Q: The target is an addiction module antidote protein of the HigA family, and the binder is an 88-residue minibinder.

Target sequence: MTDFTTFETPAPHPGEHLREDYLPDYGLTAGALARAMGLKDRTRIERLIREKQPVTADTALRLARVFGTSADFWINLQTTHDLSKAAIAARDDLAKIQPLAPR

Starting binder sequence: MASVAELFEKIKELYNPAKSDSKKRRKAYKRIKEILRQAVTREQKLEEVERLVESEDPLLKLFVGVIMGVVFGAQEFAELVQEALARQ

This is the structural model for those sequences.
Amino acid sequence: MTDFTTFETPAPHPGEHLREDYLPDYGLTAGALARAMGLKDRTRIERLIREKQPVTADTALRLARVFGTSADFWINLQTTHDLSKAAIAARDDLAKIQPLAPR
Amino acid sequence: MASVAELFEKIKELYNPAKSDSKKRRKAYKRIKEILRQAVTREQKLEEVERLVESEDPLLKLFVGVIMGVVFGAQEFAELVQEALARQ
């Protein structure tokens, strides 16, 4: 079970992996990926690789088709980024929260 | 060539998602890619994937899975994961 309170820096945004790993190693531009995904233009991919928007369920499904992964893979990258970032930002507040006991 | 066990243990030593900033992470990924590229046959790749699916560390599985997917190819990696799970 992952303890996100141990994070000192956020886990990578999925856009980092797309920008630094997938696009270069597949020889793809953002525009080429957008076309392969059936998108109208490259704007969604450009914002994603700049880490300006999250991977949504729609984007995860399209990436899974293009790259042959599961959609869950992309969602898990996004969730891990979000949880680690939030845990760092709220560490002191979260530490004050006490578990409730069941009756 | 290093054994499959030595390759996976070196990957675990190089990557700590809780402590890696962006610069350290990219450097570690480059080294991990170099190690994984030593697995050239499908059998060698399957041995690496078997060790990954056996890991109980969900962060290791997720992030090493990214790099394996890139190096081996996402479709071949997915097939190797299915085969590794079936061999349990």

Where do they meet?

A: The site runs from the target's N-terminal loop, around Phe7, across an acidic helical stretch bearing Glu16, Glu20, Asp21 and Asp25, to a greasier patch at Phe73 and Leu77. The binder faces it mainly with a loop and its second and fourth helices. Every structure and binding effect here is a computed estimate, presumably reasonable but never measured.

Q: Each mutant changes the template, meaning the best binder so far. Does binding rise after P17K with A74F?

A: No, it is predicted to fall sharply, and no reliable complex emerges. In the template, binder Pro17 grazes target Phe7 and Thr9, while binder Ala74 hydrogen-bonds through its backbone to target Tyr26. Losing proline may loosen the loop, or phenylalanine may crowd the site, but the effects cannot be separated.

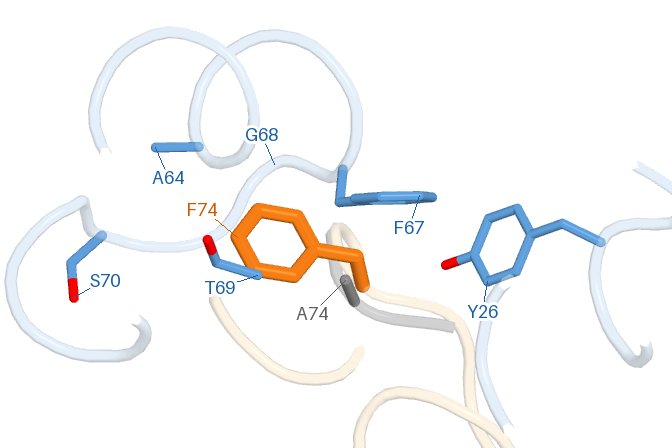
A74F overlaid on the template's pose near target Tyr26 and Phe67, with the old side chain gray, the new one orange and target residues blue. Here and below, any dashes link polar atoms that lie close in one sampled model; the description keeps to bonds found in a majority of the models.

Q: What would A18N do to target engagement?

A: Probably weaken it greatly. Binder Ala18 rests against target Phe7 and forms a backbone-to-backbone hydrogen bond with target Glu8. The mutant has no dependable pose to inspect, but a larger, polar side chain plausibly disturbs that close approach.

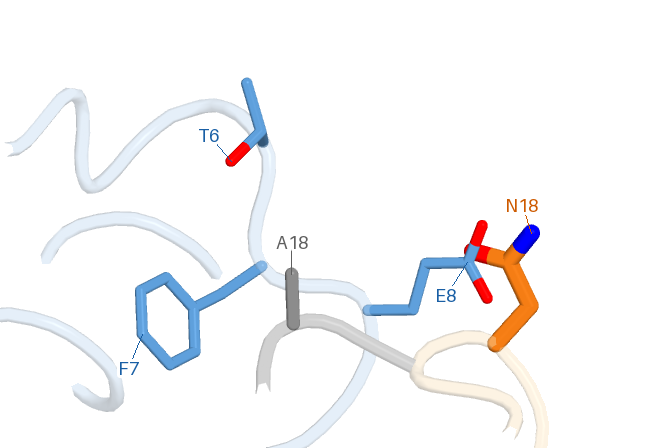
A18N overlaid on the template's pose beside target Thr6, Phe7 and Glu8.

Q: Verdict on Y29R together with L59Q?

A: Beneficial in the prediction, so this becomes the template. In the binder's second helix, Tyr29 lies against target His17, whereas Arg29 makes salt bridges to target Glu16 and Asp21. In the fourth helix, Leu59 touches target Thr2 and Phe7; Gln59 keeps Phe7 and hydrogen-bonds to the target's Thr9 backbone. The pose shifts, binder Arg26 trades target Glu16 for Glu20, and the binder loop loses backbone hydrogen bonds. Arginine seems a natural match for the acidic stretch, though neither change can claim the gain alone.

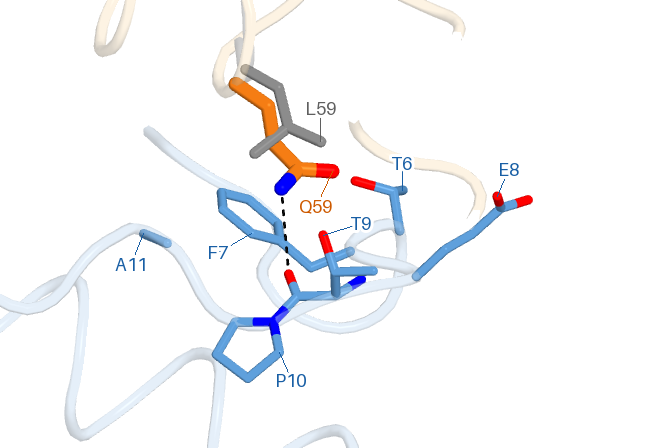
L59Q near target Phe7 and Thr9, with the old binder overlaid on the new pose.

Q: I'm thinking about K33N. Worth it?

A: Probably not; a steep fall in binding is predicted. Binder Lys33 forms salt bridges with target Asp21 and Asp25 and a hydrogen bond to the target's Glu20 backbone. Asparagine has neither the charge nor the reach, which may be why the mutant finds no convincing pose.

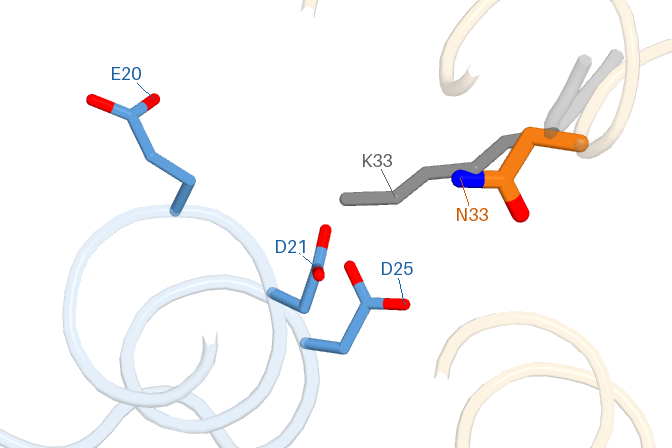
K33N beside target Glu20, Asp21 and Asp25.

Q: Does binding rise after F63N with V70N?

A: No, a large drop is expected. Both positions lie in the binder's fourth helix. Phe63 only brushes target Glu16 and His17, while Asn63 meets target Pro12 and hydrogen-bonds to His17. Val70 sits against target Asp21, Tyr22 and Asp25, and Asn70 lets go of Asp21. The new hydrogen bond may not repay the cost of burying polar amides, though either change could be responsible.

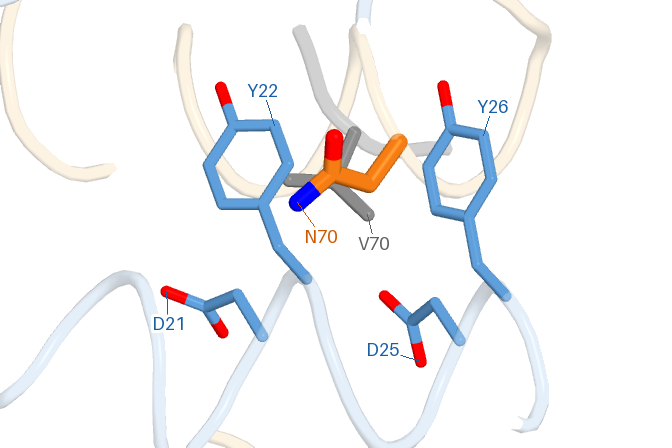
V70N among target Asp21, Tyr22, Asp25 and Tyr26.

Q: Predict the consequence of V66W for engagement.

A: Probably much weaker engagement. Binder Val66, in the fourth helix, nestles against target His17 and Phe73. Tryptophan reaches target Pro12 and Leu77 and hydrogen-bonds to His17, but the pose moves, and binder Arg37 loses its salt bridge to target Asp25. The large ring seems to wedge the partners out of alignment.

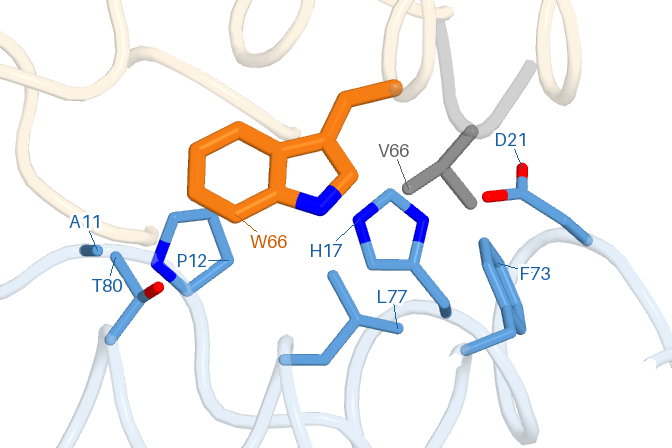
V66W with target Pro12, His17, Phe73 and Leu77.

Q: Your verdict on Q59Y?

A: Detrimental, as modelled. Binder Gln59 touches target Phe7 and hydrogen-bonds to the backbone of target Thr9. Tyrosine spreads over target Thr2, Phe7 and Ala11 but gives up that bond. A flexible polar side chain may suit this loop better than a rigid ring.

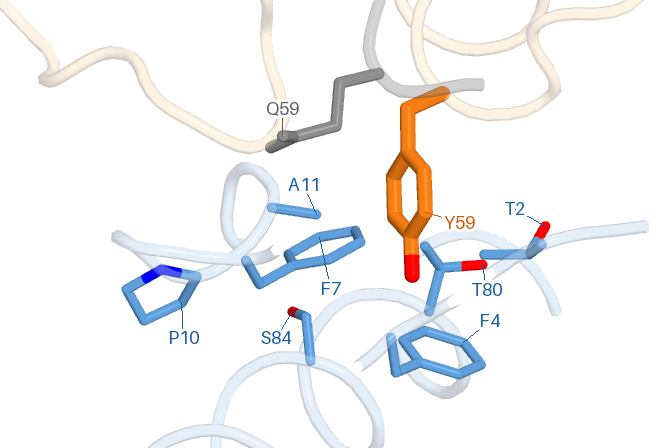
Q59Y near target Thr2, Phe7 and Ala11.

Q: Would V70Q be worth making?

A: Probably not; binding is predicted to fall a long way. Compared with binder Val70, glutamine keeps target Tyr22 and hydrogen-bonds to Asp25 but leaves Asp21. Despite new hydrogen bonds elsewhere, binder Lys33 releases the target's Glu20 backbone and binder Leu62 comes off target Leu77. The longer side chain may not fit without disturbing its neighbours.

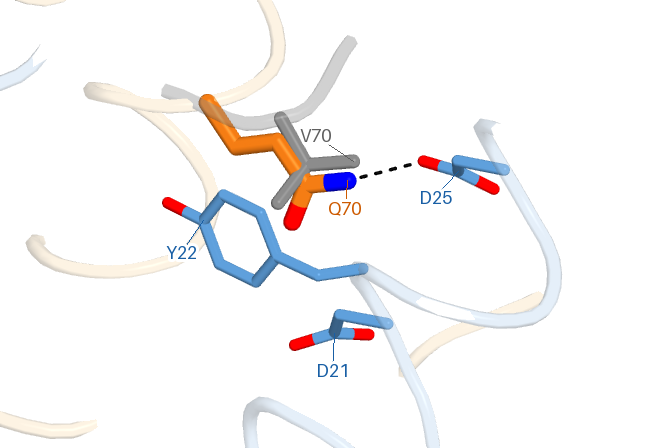
V70Q beside target Asp21, Tyr22 and Asp25.

Q: Does binding go up with V66N?

A: No, it is predicted to fall. Like binder Val66, asparagine touches target His17 and Phe73, and it adds hydrogen bonds to His17, Asp21 and Tyr22. Meanwhile binder Gln59 loses its bond to target Thr9. Those additions may not offset stripping water from an amide and giving up valine's branched shape.

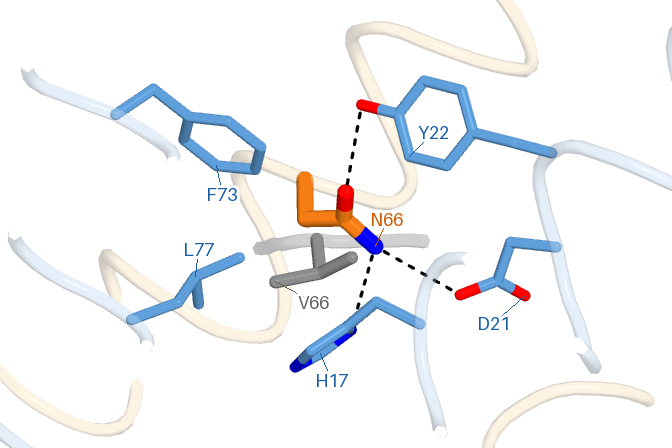
V66N among target His17, Asp21, Tyr22 and Phe73.

Q: What follows for engagement from Q59R with L62K?

A: Probably a severe weakening, with no trustworthy pose. In the template, binder Gln59 lies by target Phe7, and binder Leu62, a helical turn away, leans on target Leu77. Positive charge may be unwelcome on this largely nonpolar surface, though the pair does not show which change matters.

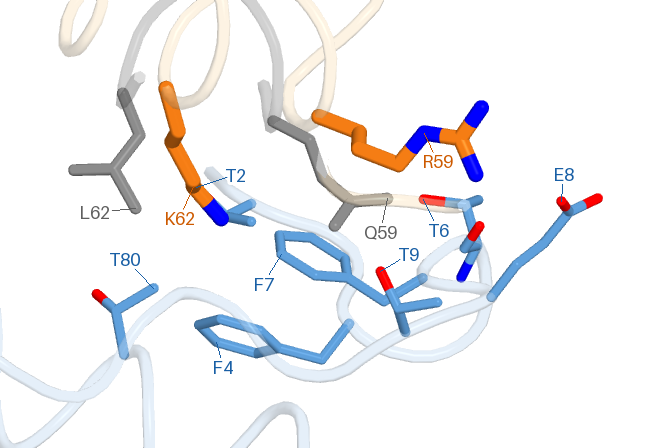
Q59R and L62K overlaid on the template's pose near target Phe7, Thr9 and Thr80.

Q: And the verdict on L62I?

A: Neutral in the prediction, so the template keeps leucine. Binder Leu62 sits against target Leu77, while isoleucine only skims target Leu77 and Thr80. The position seems to tolerate a different shape of similar size and greasiness.

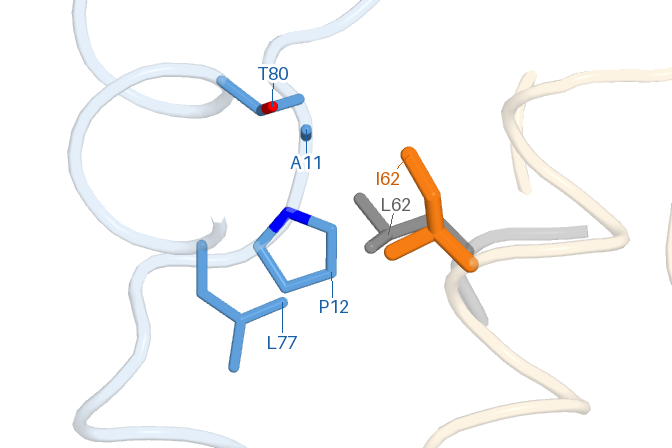
L62I beside target Leu77 and Thr80.

Q: I'm considering V70A. Is it worthwhile?

A: Probably, yes. A gain in binding is predicted, and Ala70 joins the template. It retains valine's contacts with target Asp21 and Tyr22 while dropping Asp25. Binder Arg29 gains a hydrogen bond to target His17, and binder Lys33 settles against Asp21, so the smaller side chain may let the helices seat better. Binder Gln59 loses its bond to target Thr9, which therefore looks dispensable.

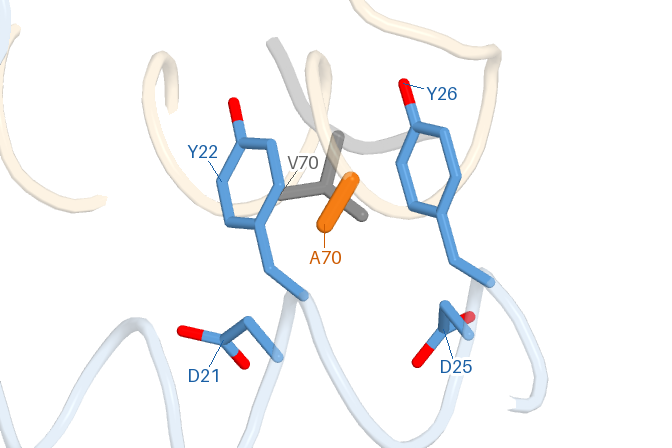
V70A beside target Asp21, Tyr22 and Asp25.

Q: Does binding rise after R29L with A74I?

A: No, it is expected to drop steeply, and no credible complex forms. Leucine cannot replace binder Arg29's salt bridges to target Glu16 and Asp21 or its hydrogen bond to His17. Isoleucine adds bulk where the backbone of binder Ala74 meets target Tyr26. Either could account for the result.

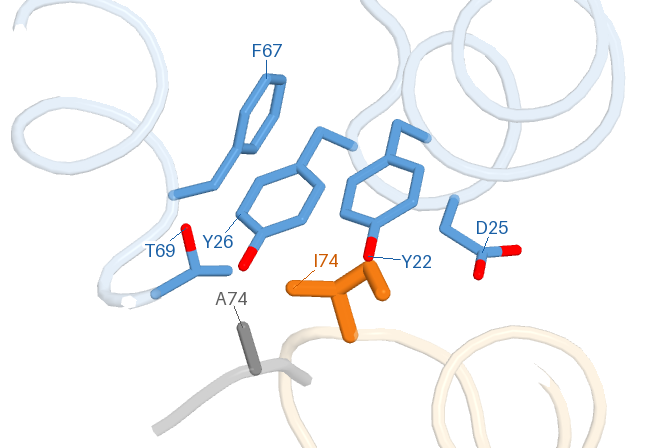
A74I near target Tyr22, Tyr26 and Phe67.

Q: Predict the effect of R29Y with K33L on engagement.

A: Probably far weaker engagement. Binder Arg29 and Lys33 hold target Glu16, Asp21 and Asp25 through salt bridges. The mutant docks differently, with Tyr29 on target Ala11, Pro12 and Thr80, and Leu33 on target Asn76 and Leu77. Removing both charges seems to release the helix from the acidic stretch.

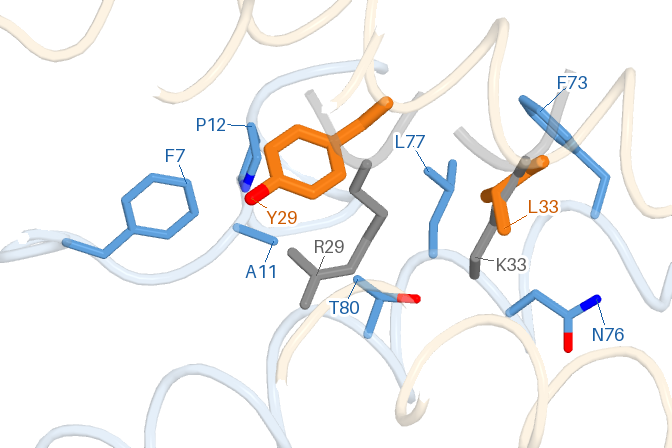
R29Y and K33L near target Pro12, Asn76, Leu77 and Thr80, with the old binder overlaid on the new pose.

Q: Verdict on S20L?

A: Predicted to be neutral, and serine stays. Ser20, in the binder's loop, makes a backbone hydrogen bond to target Thr9, which leucine merely grazes. This side chain probably contributes little.

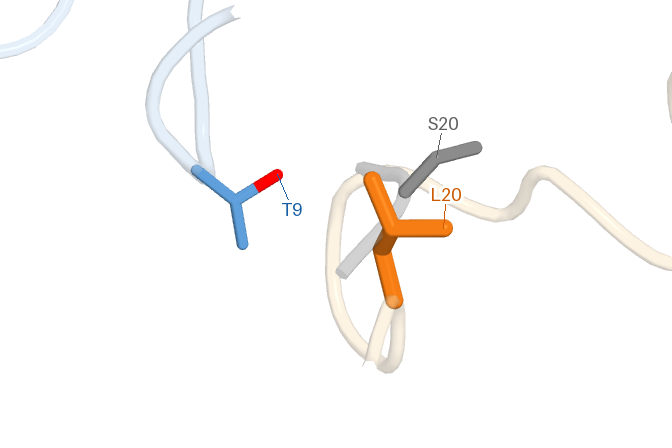
S20L beside target Thr9.

Q: How about L62Q with A70L? Worth it?

A: Probably not; the predicted loss of binding is large. Binder position 62 swaps its nonpolar contact with target Leu77 for a hydrogen bond to target Thr80. Binder Ala70 fits against target Asp21 and Tyr22, whereas leucine hardly reaches Asp21. Binder Arg37 also loses its salt bridge to target Asp25. Polarity at 62, bulk at 70, or both may be the cause.

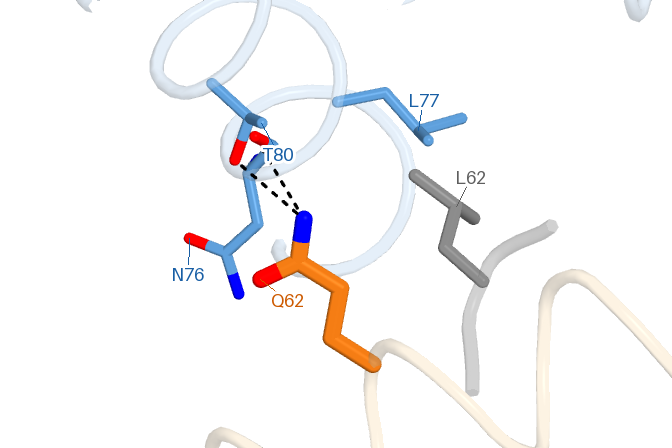
L62Q near target Asn76, Leu77 and Thr80, with the old binder overlaid on the new pose.

Q: Does binding rise after V66T?

A: Yes, it is predicted to rise, and Thr66 enters the template. Binder Val66 contacts target His17, Phe73 and Leu77; threonine keeps His17 and Phe73, and its backbone hydrogen-bonds to target Tyr22. Binder Ala18 regains target Phe7, though binder Arg29 loses its bond to His17. Unlike asparagine or tryptophan, threonine preserves valine's shape, and its modest polarity may suit this partly polar pocket.

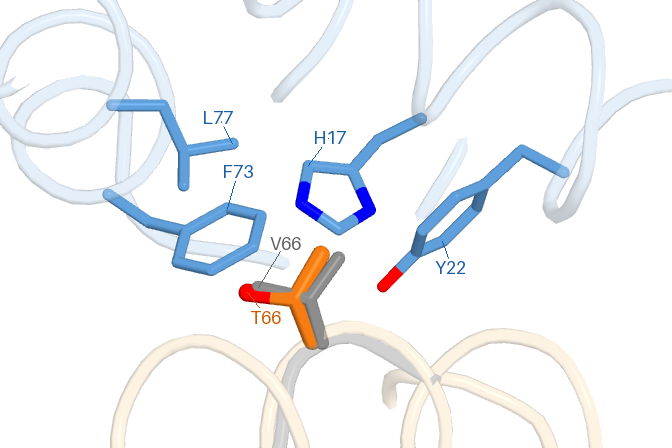
V66T among target His17, Tyr22, Phe73 and Leu77.

Q: What would A70E mean for engagement?

A: Probably a major weakening. Binder Ala70 lies against target Asp21 and Tyr22; glutamate hydrogen-bonds to Tyr22 and touches target Phe73 instead of Asp21. The pose shifts, and binder Ala18 loses its hold on target Phe7, Glu8 and Thr9. Extra length, along with negative charge near the target's aspartates, is the likely reason.

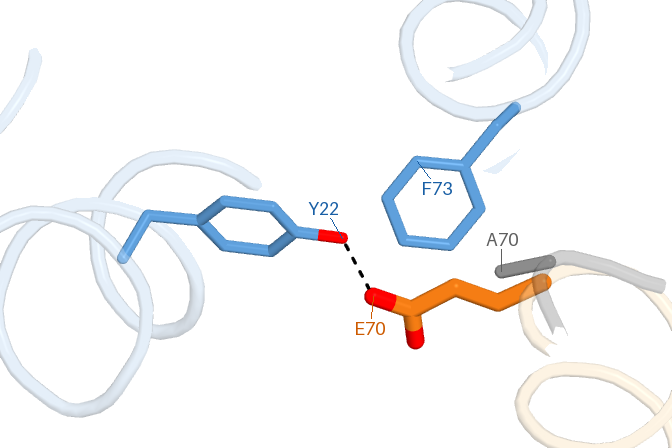
A70E near target Tyr22 and Phe73, with the old binder overlaid on the new pose.

Q: Which design comes out best overall?

A: The one carrying Y29R, L59Q, V66T and V70A. It is predicted to bind far better than the starting binder, and its interface is modelled with confidence.

Its sequence: MASVAELFEKIKELYNPAKSDSKKRRKARKRIKEILRQAVTREQKLEEVERLVESEDPQLKLFVGTIMGAVFGAQEFAELVQEALARQ

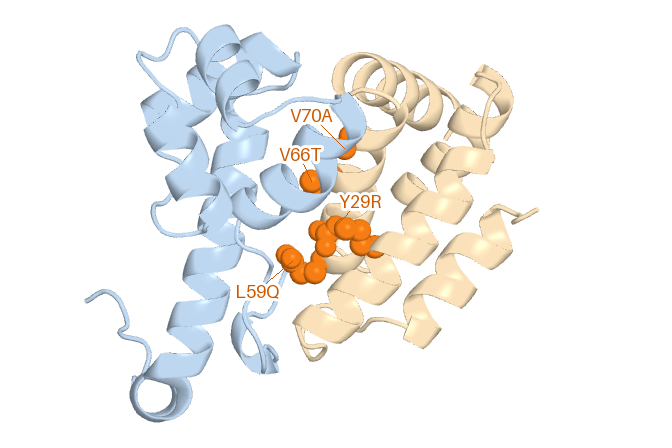
The whole final complex, with the target pale blue, the binder pale orange and side chains that differ from the start as orange spheres.

Q: So what does this target want from a binder?

A: The predictions favor long, positive side chains facing the target's Glu16, Asp21 and Asp25, supplied by binder Arg25, Arg29, Lys33 and Arg37. Of these, only Lys33 is tested on its own.

Along the binder's fourth helix, they favor alanine at 70 against target Tyr22, threonine at 66 by target His17 and Phe73, and leucine or isoleucine at 62 by target Leu77. Glutamine does better than tyrosine at 59, beside target Phe7. Binder Phe63, on target Pro12 and His17, and Ala74, by target Tyr26, are reasonable to keep, although they change only in pairs. In the binder's loop, alanine is favored at 18, close to the target's backbone, while position 20 is more forgiving.

They argue against removing positive charge from the second helix, adding bulk at 18, 66 or 70, and placing negative charge at 70. Extra hydrogen bonds alone do not secure a predicted gain when the side chain fits poorly.